Scientist: A glutamate on one of the target's helices takes hydrogen bonds from both the backbone and a side chain of the starting nanobody. The target is the viral A-type inclusion protein from Fulvivirga, possibly just one domain of it.

Target sequence: MNHLIKFFTLSICLLAISCAGNKTQEEANSTEESELPKEEQIEKSLYDEVMAVHDEMMPKMESMMEIKGRLIEMSDSLREAGKATESSVYVSAVDKIEGADEAMMGWMRQFKPNMEGMSHQEKVDYLTTQKNKMDSVKVVMQVAISNGDSLLSN

Starting nanobody: QVQLVESGGGLVQAGGSLRLSCAASRRFFTLAPLAWFRQAPGKEREFVAKIGYTTTFTTYGDSVKGRFTISRDNAEYLVYLQMDSLKPEDTAVYYCAAERRRPWGGGFITEYYWGQGTQVTVSS

Predicted complex (target, then binder):
């Protein structure tokens, strides 16, 4: 009898959108309504670009795990049949999947969505860097998925 | 039902070595990262090491890094924890665990399936 002891680790997908200050309104005056300051509009646009790539790729995390399971079954079956060289091709594909998984999970652990204490220019630089990292994560995931799918399509 | 069975615990002198084994059912062995945790008397359960299906992706707790090595034998469905340079503070019940992630709130919740544990006692 096993007890399931749960450690909750919330991987972030922040959030919330925050609407962070999208608007501050005063009801007393007619028609006077502020748009976001230009700097905040730039920061939000960059943040949205980063999150768009993240949100596109997060659903593929589950399919990566399904592909991994099938690759492992193939590698085990080939090894049990004495076909170690053929099995190793599937082990390499599993390694790529595990690397892609760690690329996304590692990115999520280090991303700081609130950017606390940063100036406008620091936020622009940070978000630009984070977008480049997410673009890399996307490529690593796509390659791992495509490689795994190709091996399993036979 | 979780089928994780630890073995290899025992009494060892400080500075010595011990190897723990965890036998896992094929389904858990292939689908989940496998990990070791430990719980010393009066303390919370502590992460020790984790390994993916390939040995490329290993992680260690700070207190054991450099002294402990996790490895796996995929053909025999075994995960090992080699413990070297043992210290009295390594005395604990060691648990094999299988990691499962489930989607939750735009991220993941990590759950663990636990074995029954094996006692390691390091004497001074």
């Amino acid at each position: 009898m096993n007890h399931l002891i749960k450690f909750f680790t919330l991987s972030i997908c922040l959030l919330a959108i925050s609407c962070a200050g999208n608007k501050t309104q005063e009801e007393a005056n007619s028609t006077e309504e502020s748009e976001l300051p230009k700097e905040e509009q730039i920061e939000k646009s960059l943040y949205d670009e980063v999150m768009a790539v993240h949100d596109e790729m997060m659903p593929k995390m589950e399919s990566m795990m399904e592909i991994k399971g099938r690759l492992i079954e193939m590698s085990d079956s080939l090894r049990e049949a004495g076909k170690a060289t053929e099995s190793s091709v599937y082990v390499s594909a599993v390694d790529k999947i595990e690397g892609a998984d760690e690329a996304m999970m590692g990115w999520m652990r280090q991303f700081k969505p609130n950017m606390e204490g940063m100036s406008h220019q620091e936020k622009v630089d940070y978000l630009t860097t984070q977008k480049n990292k997410m673009d890399s994560v996307k490529v690593v995931m796509q390659v791992a998925i495509s490689n795994g799918d190709s091996l399993l399509s036979n | 039902q979780v089928q994780l069975v630890e073995s290899g615990g025992g009494l060892v002198q400080a500075g010595g070595s011990l190897r723990l084994s965890c036998a896992a059912s094929r389904r858990f062995f292939t689908l989940a990262p496998l990990a070791w945790f430990r719980q010393a008397p009066g303390k919370e359960r502590e992460f020790v090491a984790k390994i993916g299906y390939t040995t490329t992706f290993t992680t260690y707790g700070d207190s054991v890094k450099g002294r402990f090595t996790i490895s796996r034998d995929n053909a025999e469905y075994l995960v090992y924890l080699q413990m070297d340079s043992l210290k009295p503070e390594d005395t604990a019940v060691y648990y094999c665990a299988a990691e499962r992630r489930r989607p939750w709130g735009g991220g993941f919740i990590t759950e663990y399936y636990w074995g029954q544990g094996t006692q390691v006692t390091v004497s001074s």

How does the rest of it sit?

Colleague: Every structure here is computed, and every gain, loss or tie is an estimate rather than a measurement. Numbering runs sequentially along each chain, without an antibody scheme. That glutamate is Glu98, and the binder's CDR2 loop lies against it and the target's Ile72, Val94 and Asp95. In CDR3, Arg101 pairs with the target's Asp101, and Phe108 rests on its Met58, Met61 and Met105.

Scientist: What happens with Y53H and T54R in CDR2?

Colleague: A large predicted loss. Tyr53 lies against the target's Ile72 and Val94 and hydrogen-bonds to Asp76, while Thr54 hydrogen-bonds to Asp95 and Glu98. The variant has no reliable pose, so its contacts are unknown and neither replacement can be singled out.

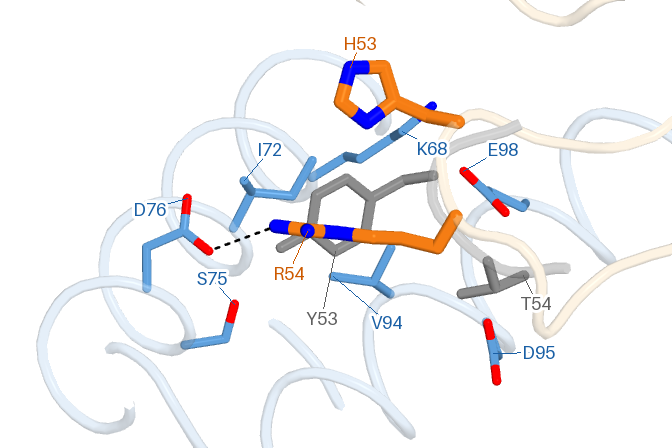
Y53H and T54R near the target's Ile72, Asp76, Asp95 and Glu98, with old side chains gray, new ones orange and target residues blue. Dashes in these pictures mark polar contacts in a single prediction; the description keeps to bonds found in a majority of the models.

Scientist: And R102I, in CDR3?

Colleague: No appreciable predicted change. Neither arginine nor isoleucine makes lasting contact with the target there, which may explain the indifference. The starting sequence remains the working design.

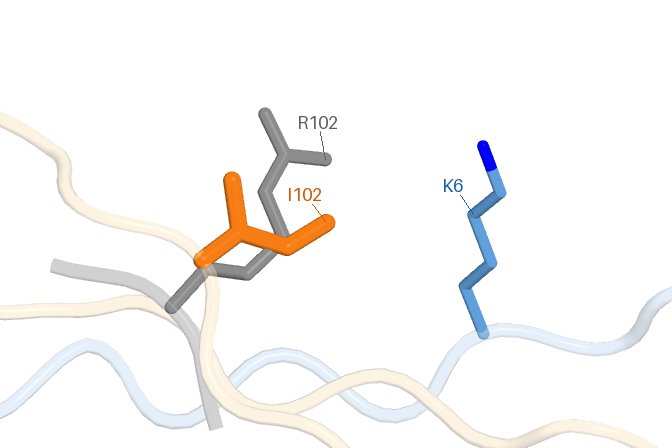
R102I with the target's Lys6.

Scientist: How does T54S fare alongside F108I?

Colleague: The pair gives a predicted loss. Ser54 still bonds to the target's Asp95 and, through backbone, to Glu98, but gives up the other Glu98 bond and the packing against Val94. Ile108 reaches Met58 and Met105 but misses Met61. Both side chains shrink, and either could be responsible.

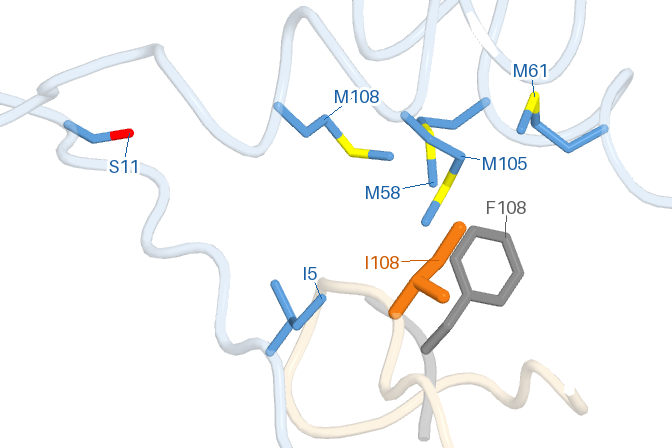
F108I among the target's Met58, Met61 and Met105.

Scientist: What about F57N, in CDR2?

Colleague: That is a predicted loss. The binder's Phe57 lies across the target's Asp95, Glu98 and Gly99. Asparagine adds a hydrogen bond to Glu98 but touches only that residue, and Thr54 slips off Val94. One polar bond apparently cannot replace a broad ring against the helix.

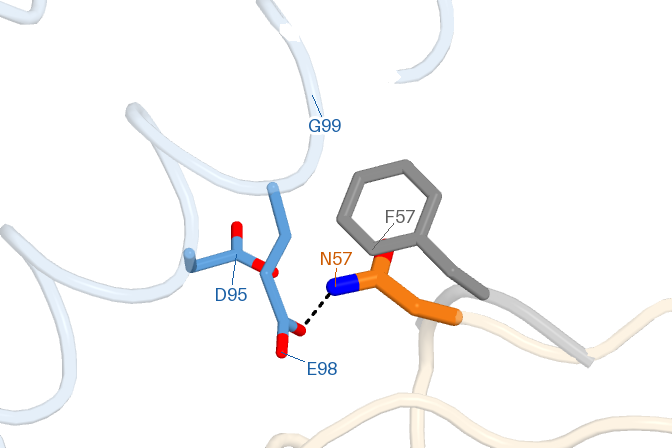
F57N beside the target's Asp95, Glu98 and Gly99.

Scientist: Suppose L31I in CDR1 comes with F108W?

Colleague: The prediction is a loss. Position 31 only grazes the target either way, at Gly69 before and at Lys68 and Gly69 after. Trp108 misses Met61, just as isoleucine does. Shape may matter more than bulk among these methionines, though neither replacement at 108 appears alone.

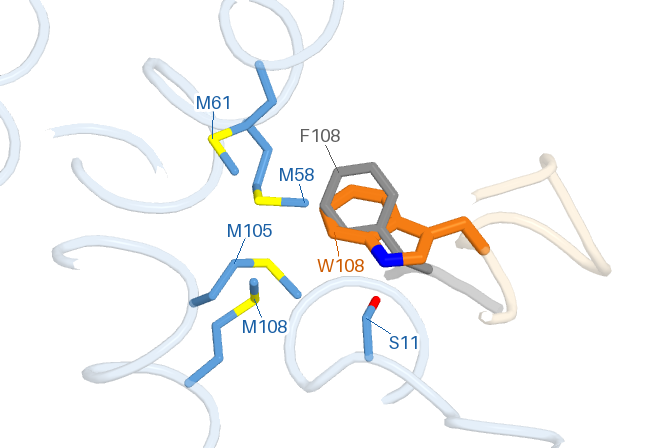
F108W with the target's Met58, Met61 and Met105.

Scientist: What does G52W do in CDR2?

Colleague: It brings a predicted loss. Glycine only brushes the target's Glu98, and tryptophan presses against it. But the binder shifts, breaking the salt bridge from its Arg26 to Glu80 and taking Tyr53 off Val94. The indole is probably too bulky for this spot.

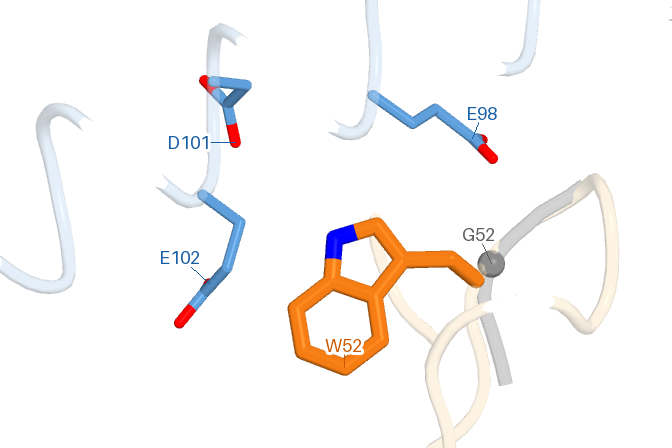
G52W near the target's Glu98, Asp101 and Glu102.

Scientist: And T54V together with T56I?

Colleague: The predicted loss is large, and no dependable pose emerges. Both of these CDR2 threonines hydrogen-bond to the target's Asp95, and Thr54 also bonds to Glu98. Valine and isoleucine keep the branched shape but lack hydroxyls, which plausibly leaves those carboxylates short of partners.

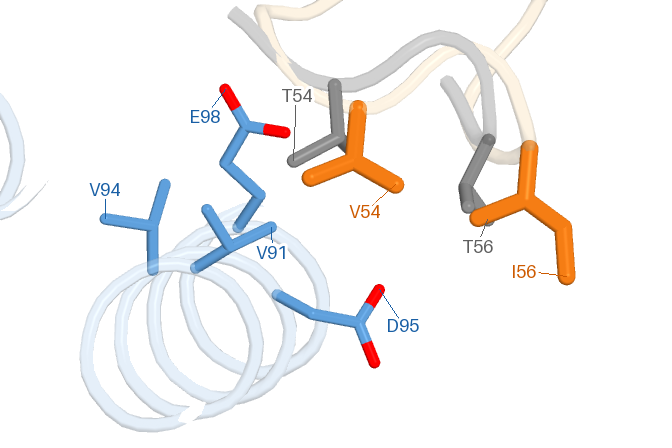
T54V and T56I by the target's Val94, Asp95 and Glu98.

Scientist: How about F57Y with T110I?

Colleague: A predicted gain, and this variant becomes the working design. Tyr57 covers the same target residues as phenylalanine: Asp95, Glu98 and Gly99. In CDR3, Ile110 lightly touches Met105 and the target's N-terminal residues, where threonine has no steady contact. The pose moves and Thr54 leaves Val94. A retained ring and added nonpolar surface may both suit the site, but the credit cannot be divided.

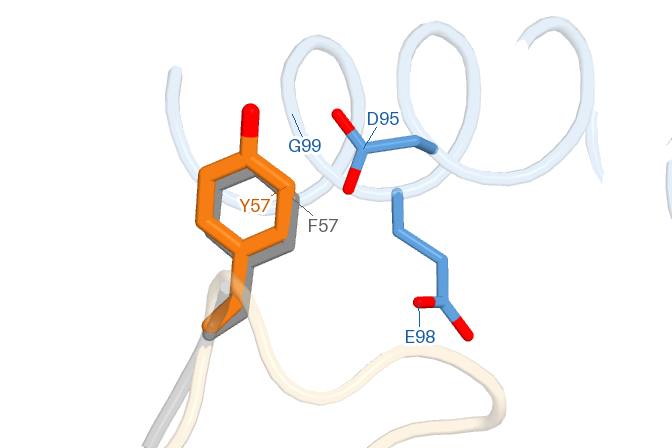
F57Y against the target's Asp95, Glu98 and Gly99.

Scientist: What comes of G52T and E111S?

Colleague: Together they give a predicted gain and are carried forward. Thr52, much smaller than tryptophan, hydrogen-bonds to the target's Glu98. Position 111 in CDR3 stays clear of the target, although removing a negative charge could help near an acidic surface. As the pose adjusts, the backbone of the binder's Leu31 bonds to Lys68, and its Lys50 pairs with Glu102. Less favorably, Lys50 nears the target's Arg109 and Tyr53 leaves Val94. Neither replacement is isolated.

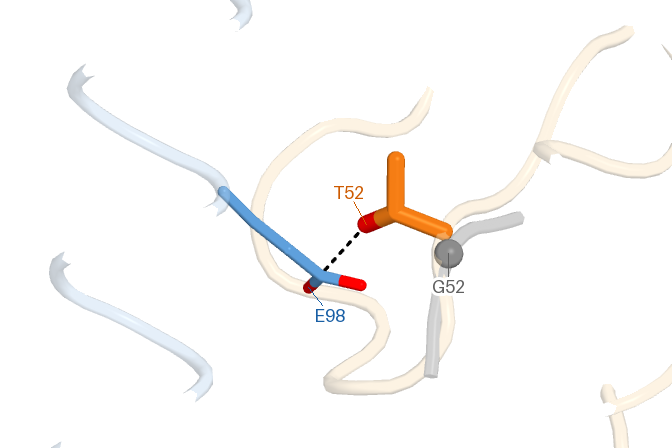
G52T beside the target's Glu98.

Scientist: Does G106R in CDR3 make a difference?

Colleague: The prediction is essentially level, so glycine stays. It only skims the target's His54 and Met58, whereas arginine packs against Met51, forms a salt bridge with Asp55 and has a backbone bond to His54. Meanwhile the binder shifts and Ile110 comes off Met105, which may cancel the benefit.

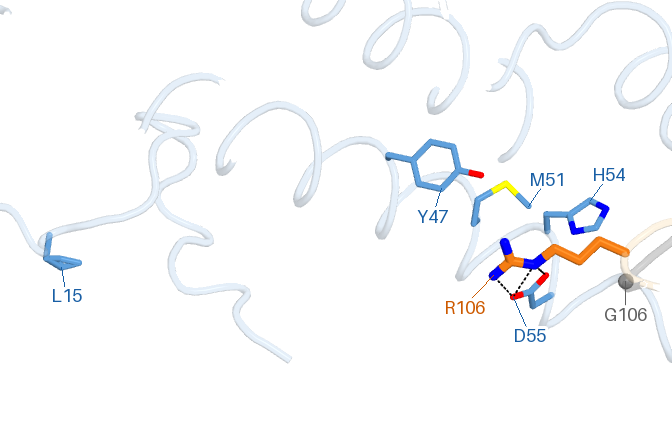
G106R with the target's Met51, His54 and Asp55.

Scientist: And Y53A paired with G107T?

Colleague: Those produce a large predicted loss. Ala53 keeps the backbone bond to the target's Glu98, but the ring against Ile72 and the hydrogen bond to Asp76 are gone. Position 107 in CDR3 remains a glancing contact, while Phe108 loses its hold on Met108 in the altered pose. The missing tyrosine is a likely cause, although replacing glycine could also strain the loop.

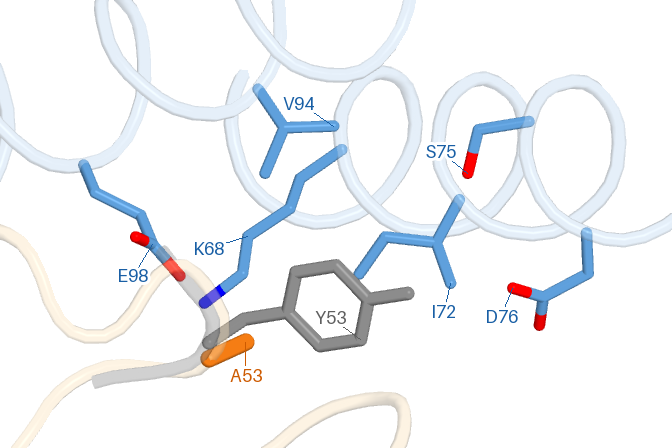
Y53A near the target's Ile72, Asp76 and Glu98.

Scientist: What follows from I110Y?

Colleague: A loss is predicted. The binder's Ile110 now nestles against the target's Met105, which tyrosine hardly reaches. The pose shifts, and Leu31 loses its backbone bond to Lys68. A compact aliphatic side chain seems to fit this methionine better than a long aromatic one.

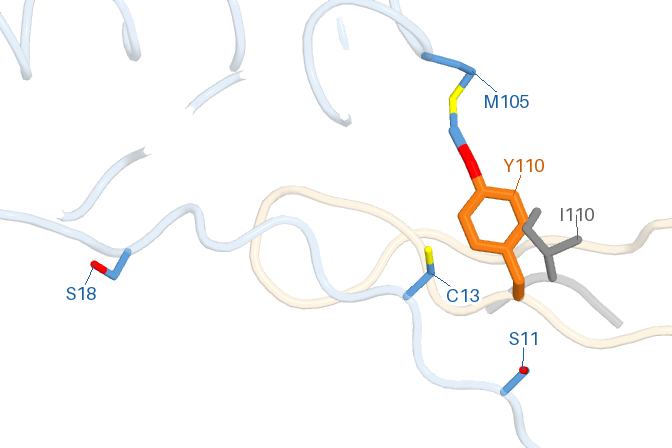
I110Y with the target's Ser11, Cys13, Ser18 and Met105.

Scientist: What about its neighbor, with I109D?

Colleague: This one is a predicted gain and joins the working design. Neither side chain has a steady contact with the target, so local contacts don't explain it. The binder does settle differently, with the backbone of Thr30 in CDR1 now bonding to the target's Lys68. The effect may be indirect, through the shape of CDR3.

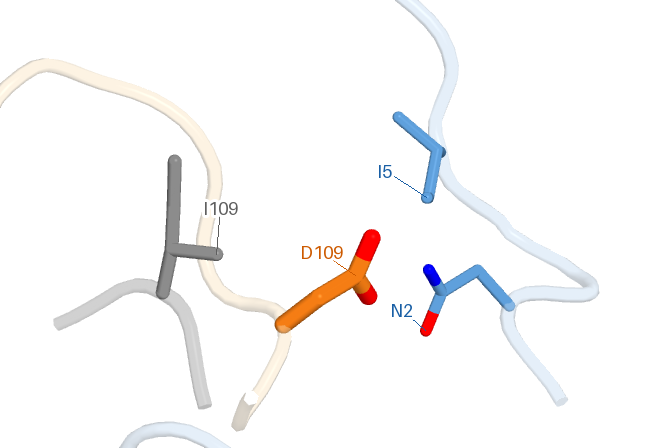
I109D near the target's Asn2 and Ile5, with the old binder laid onto the new pose.

Scientist: How do A32N and P103M turn out?

Colleague: As a predicted loss. Position 32 in CDR1 stays off the target, and Met103 in CDR3 merely brushes Met58 and Glu62, where proline has no lasting contact. In the shifted pose, the binder's Arg26 pairs with Asp76, and Phe108 trades Met51 for Met58 and Met105. Thr30 and Leu31 both lose their backbone bonds to Lys68, which may outweigh the additions.

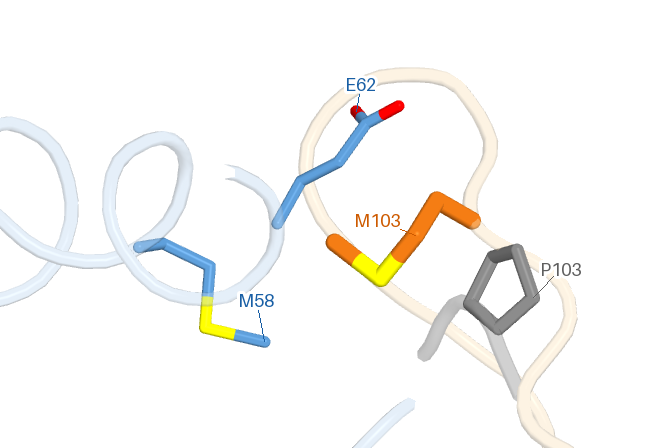
P103M by the target's Met58 and Glu62.

Scientist: And T30R?

Colleague: It comes out as a predicted loss. Arginine gives up threonine's backbone bond to the target's Lys68, packs against Ile72 and forms salt bridges with Glu73 and Asp76. The binder's Thr52 and Tyr53 pick up hydrogen bonds too. But the pose shifts, and Phe108 leaves Met51, His54 and Trp107 for Met58. Exposed salt bridges may be poor compensation for that packing.

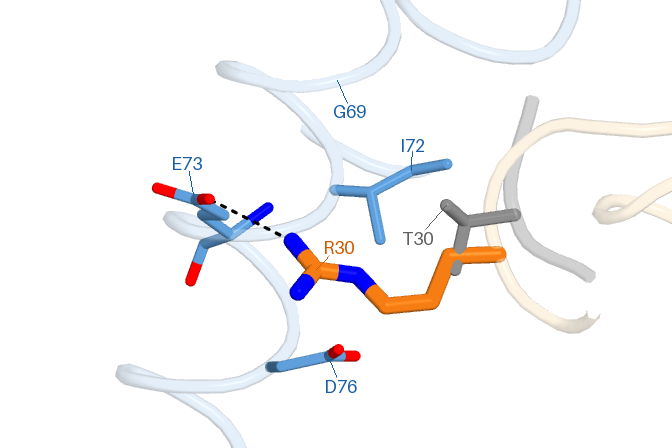
T30R with the target's Ile72, Glu73 and Asp76.

Scientist: What does P103M do alone?

Colleague: By itself it gives a predicted loss, so A32N isn't needed to explain the earlier result. Methionine again grazes the target's Met58 and Glu62, and Phe108 again moves from Met51 to Met58 and Met105. Tyr53 gains a bond to Asp76, but Thr30 lets go of Lys68 and Thr56 stops packing against Asp95. Proline's rigid backbone may hold CDR3 in a useful shape.

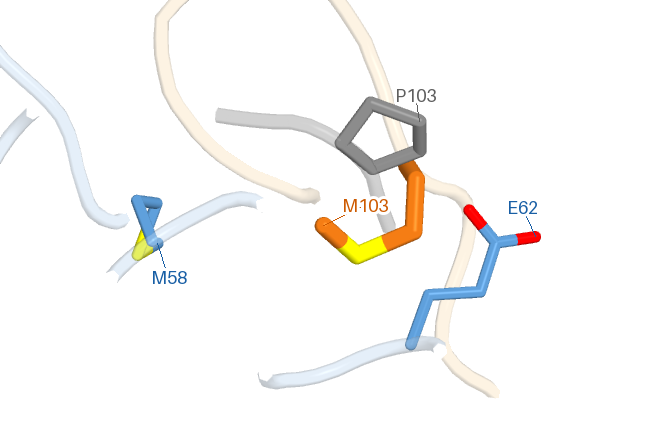
P103M alone, near the target's Met58 and Glu62.

Scientist: And Y57T?

Colleague: There the predicted loss is large. The binder's Tyr57 spans the target's Glu98, Gly99 and Glu102, and threonine keeps no stable contact at all. Taken with the asparagine result, this suggests the position needs a ring's reach and flat surface, and a hydroxyl alone won't do.

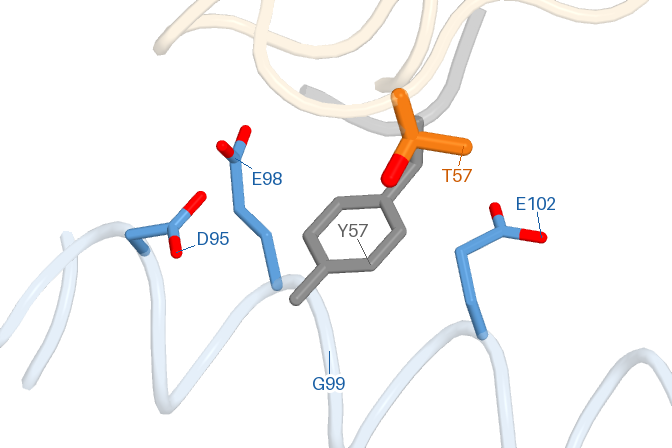
Y57T beside the target's Glu98, Gly99 and Glu102.

Scientist: What about T56S with P103M?

Colleague: The combination is a predicted loss. Ser56 keeps the hydrogen bond to the target's Asp95 but lacks threonine's packing there. Met103 now sits against Met58 and Glu62. Thr52 and Tyr53 gain hydrogen bonds, while Thr30 loses Lys68 and Phe108 exchanges Met51 and His54 for Met58. Since P103M is unfavorable alone, serine's share is unclear.

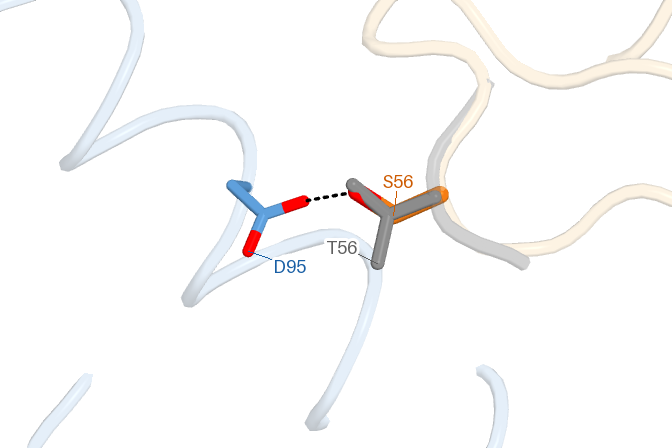
T56S next to the target's Asp95.

Scientist: Which design comes out best overall?

Colleague: The one carrying G52T, F57Y, I109D, T110I and E111S. It shows a large predicted gain over the start, with a confidently modelled interface.

Final nanobody: QVQLVESGGGLVQAGGSLRLSCAASRRFFTLAPLAWFRQAPGKEREFVAKITYTTTYTTYGDSVKGRFTISRDNAEYLVYLQMDSLKPEDTAVYYCAAERRRPWGGGFDISYYWGQGTQVTVSS

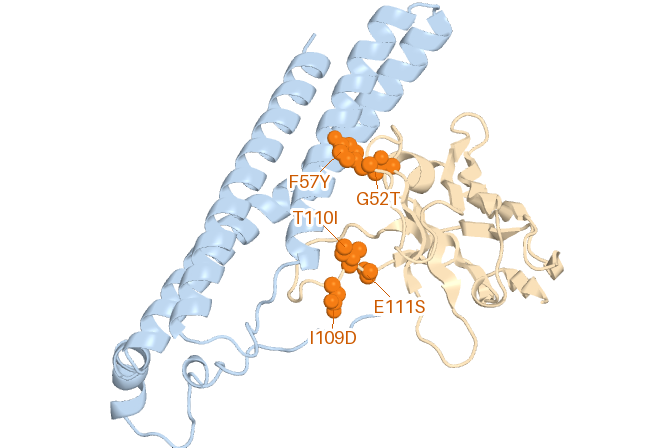
The whole final complex, with the target pale blue, the binder pale orange and side chains that differ from the start as orange spheres.

Scientist: So what does this target want from a binder?

Colleague: The predictions favor a CDR2 that combines small hydroxyl side chains with aromatic rings. Thr54 and Thr56 supply hydrogen bonds to the target's acidic patch at Asp95 and Glu98, with a compact Thr52 resting against Glu98. Tyr53 covers Ile72, and a ring at 57 lies over Glu98, Gly99 and Glu102. The binder's Lys50 and Arg101 pair with Glu102 and Asp101, while the backbone at 30 and 31 holds Lys68.

For CDR3, they favor nonpolar packing on the methionine-rich face: Trp104 against the target's His54 and Met58, Phe108 among Met51, Trp107 and Met108, and Ile110 against Met105. Proline at 103 and aspartate at 109 are preferred even without steady contacts.

They disfavor great bulk at 52, tyrosine at 110, methionine at 103 and losing the ring at 57. Removing the ring at 53, stripping the hydroxyls at 54 and 56, or replacing Phe108 also looks costly, though that evidence comes from paired replacements. New salt bridges, as at 30 and 106, bring no predicted gain when existing packing is lost along the way.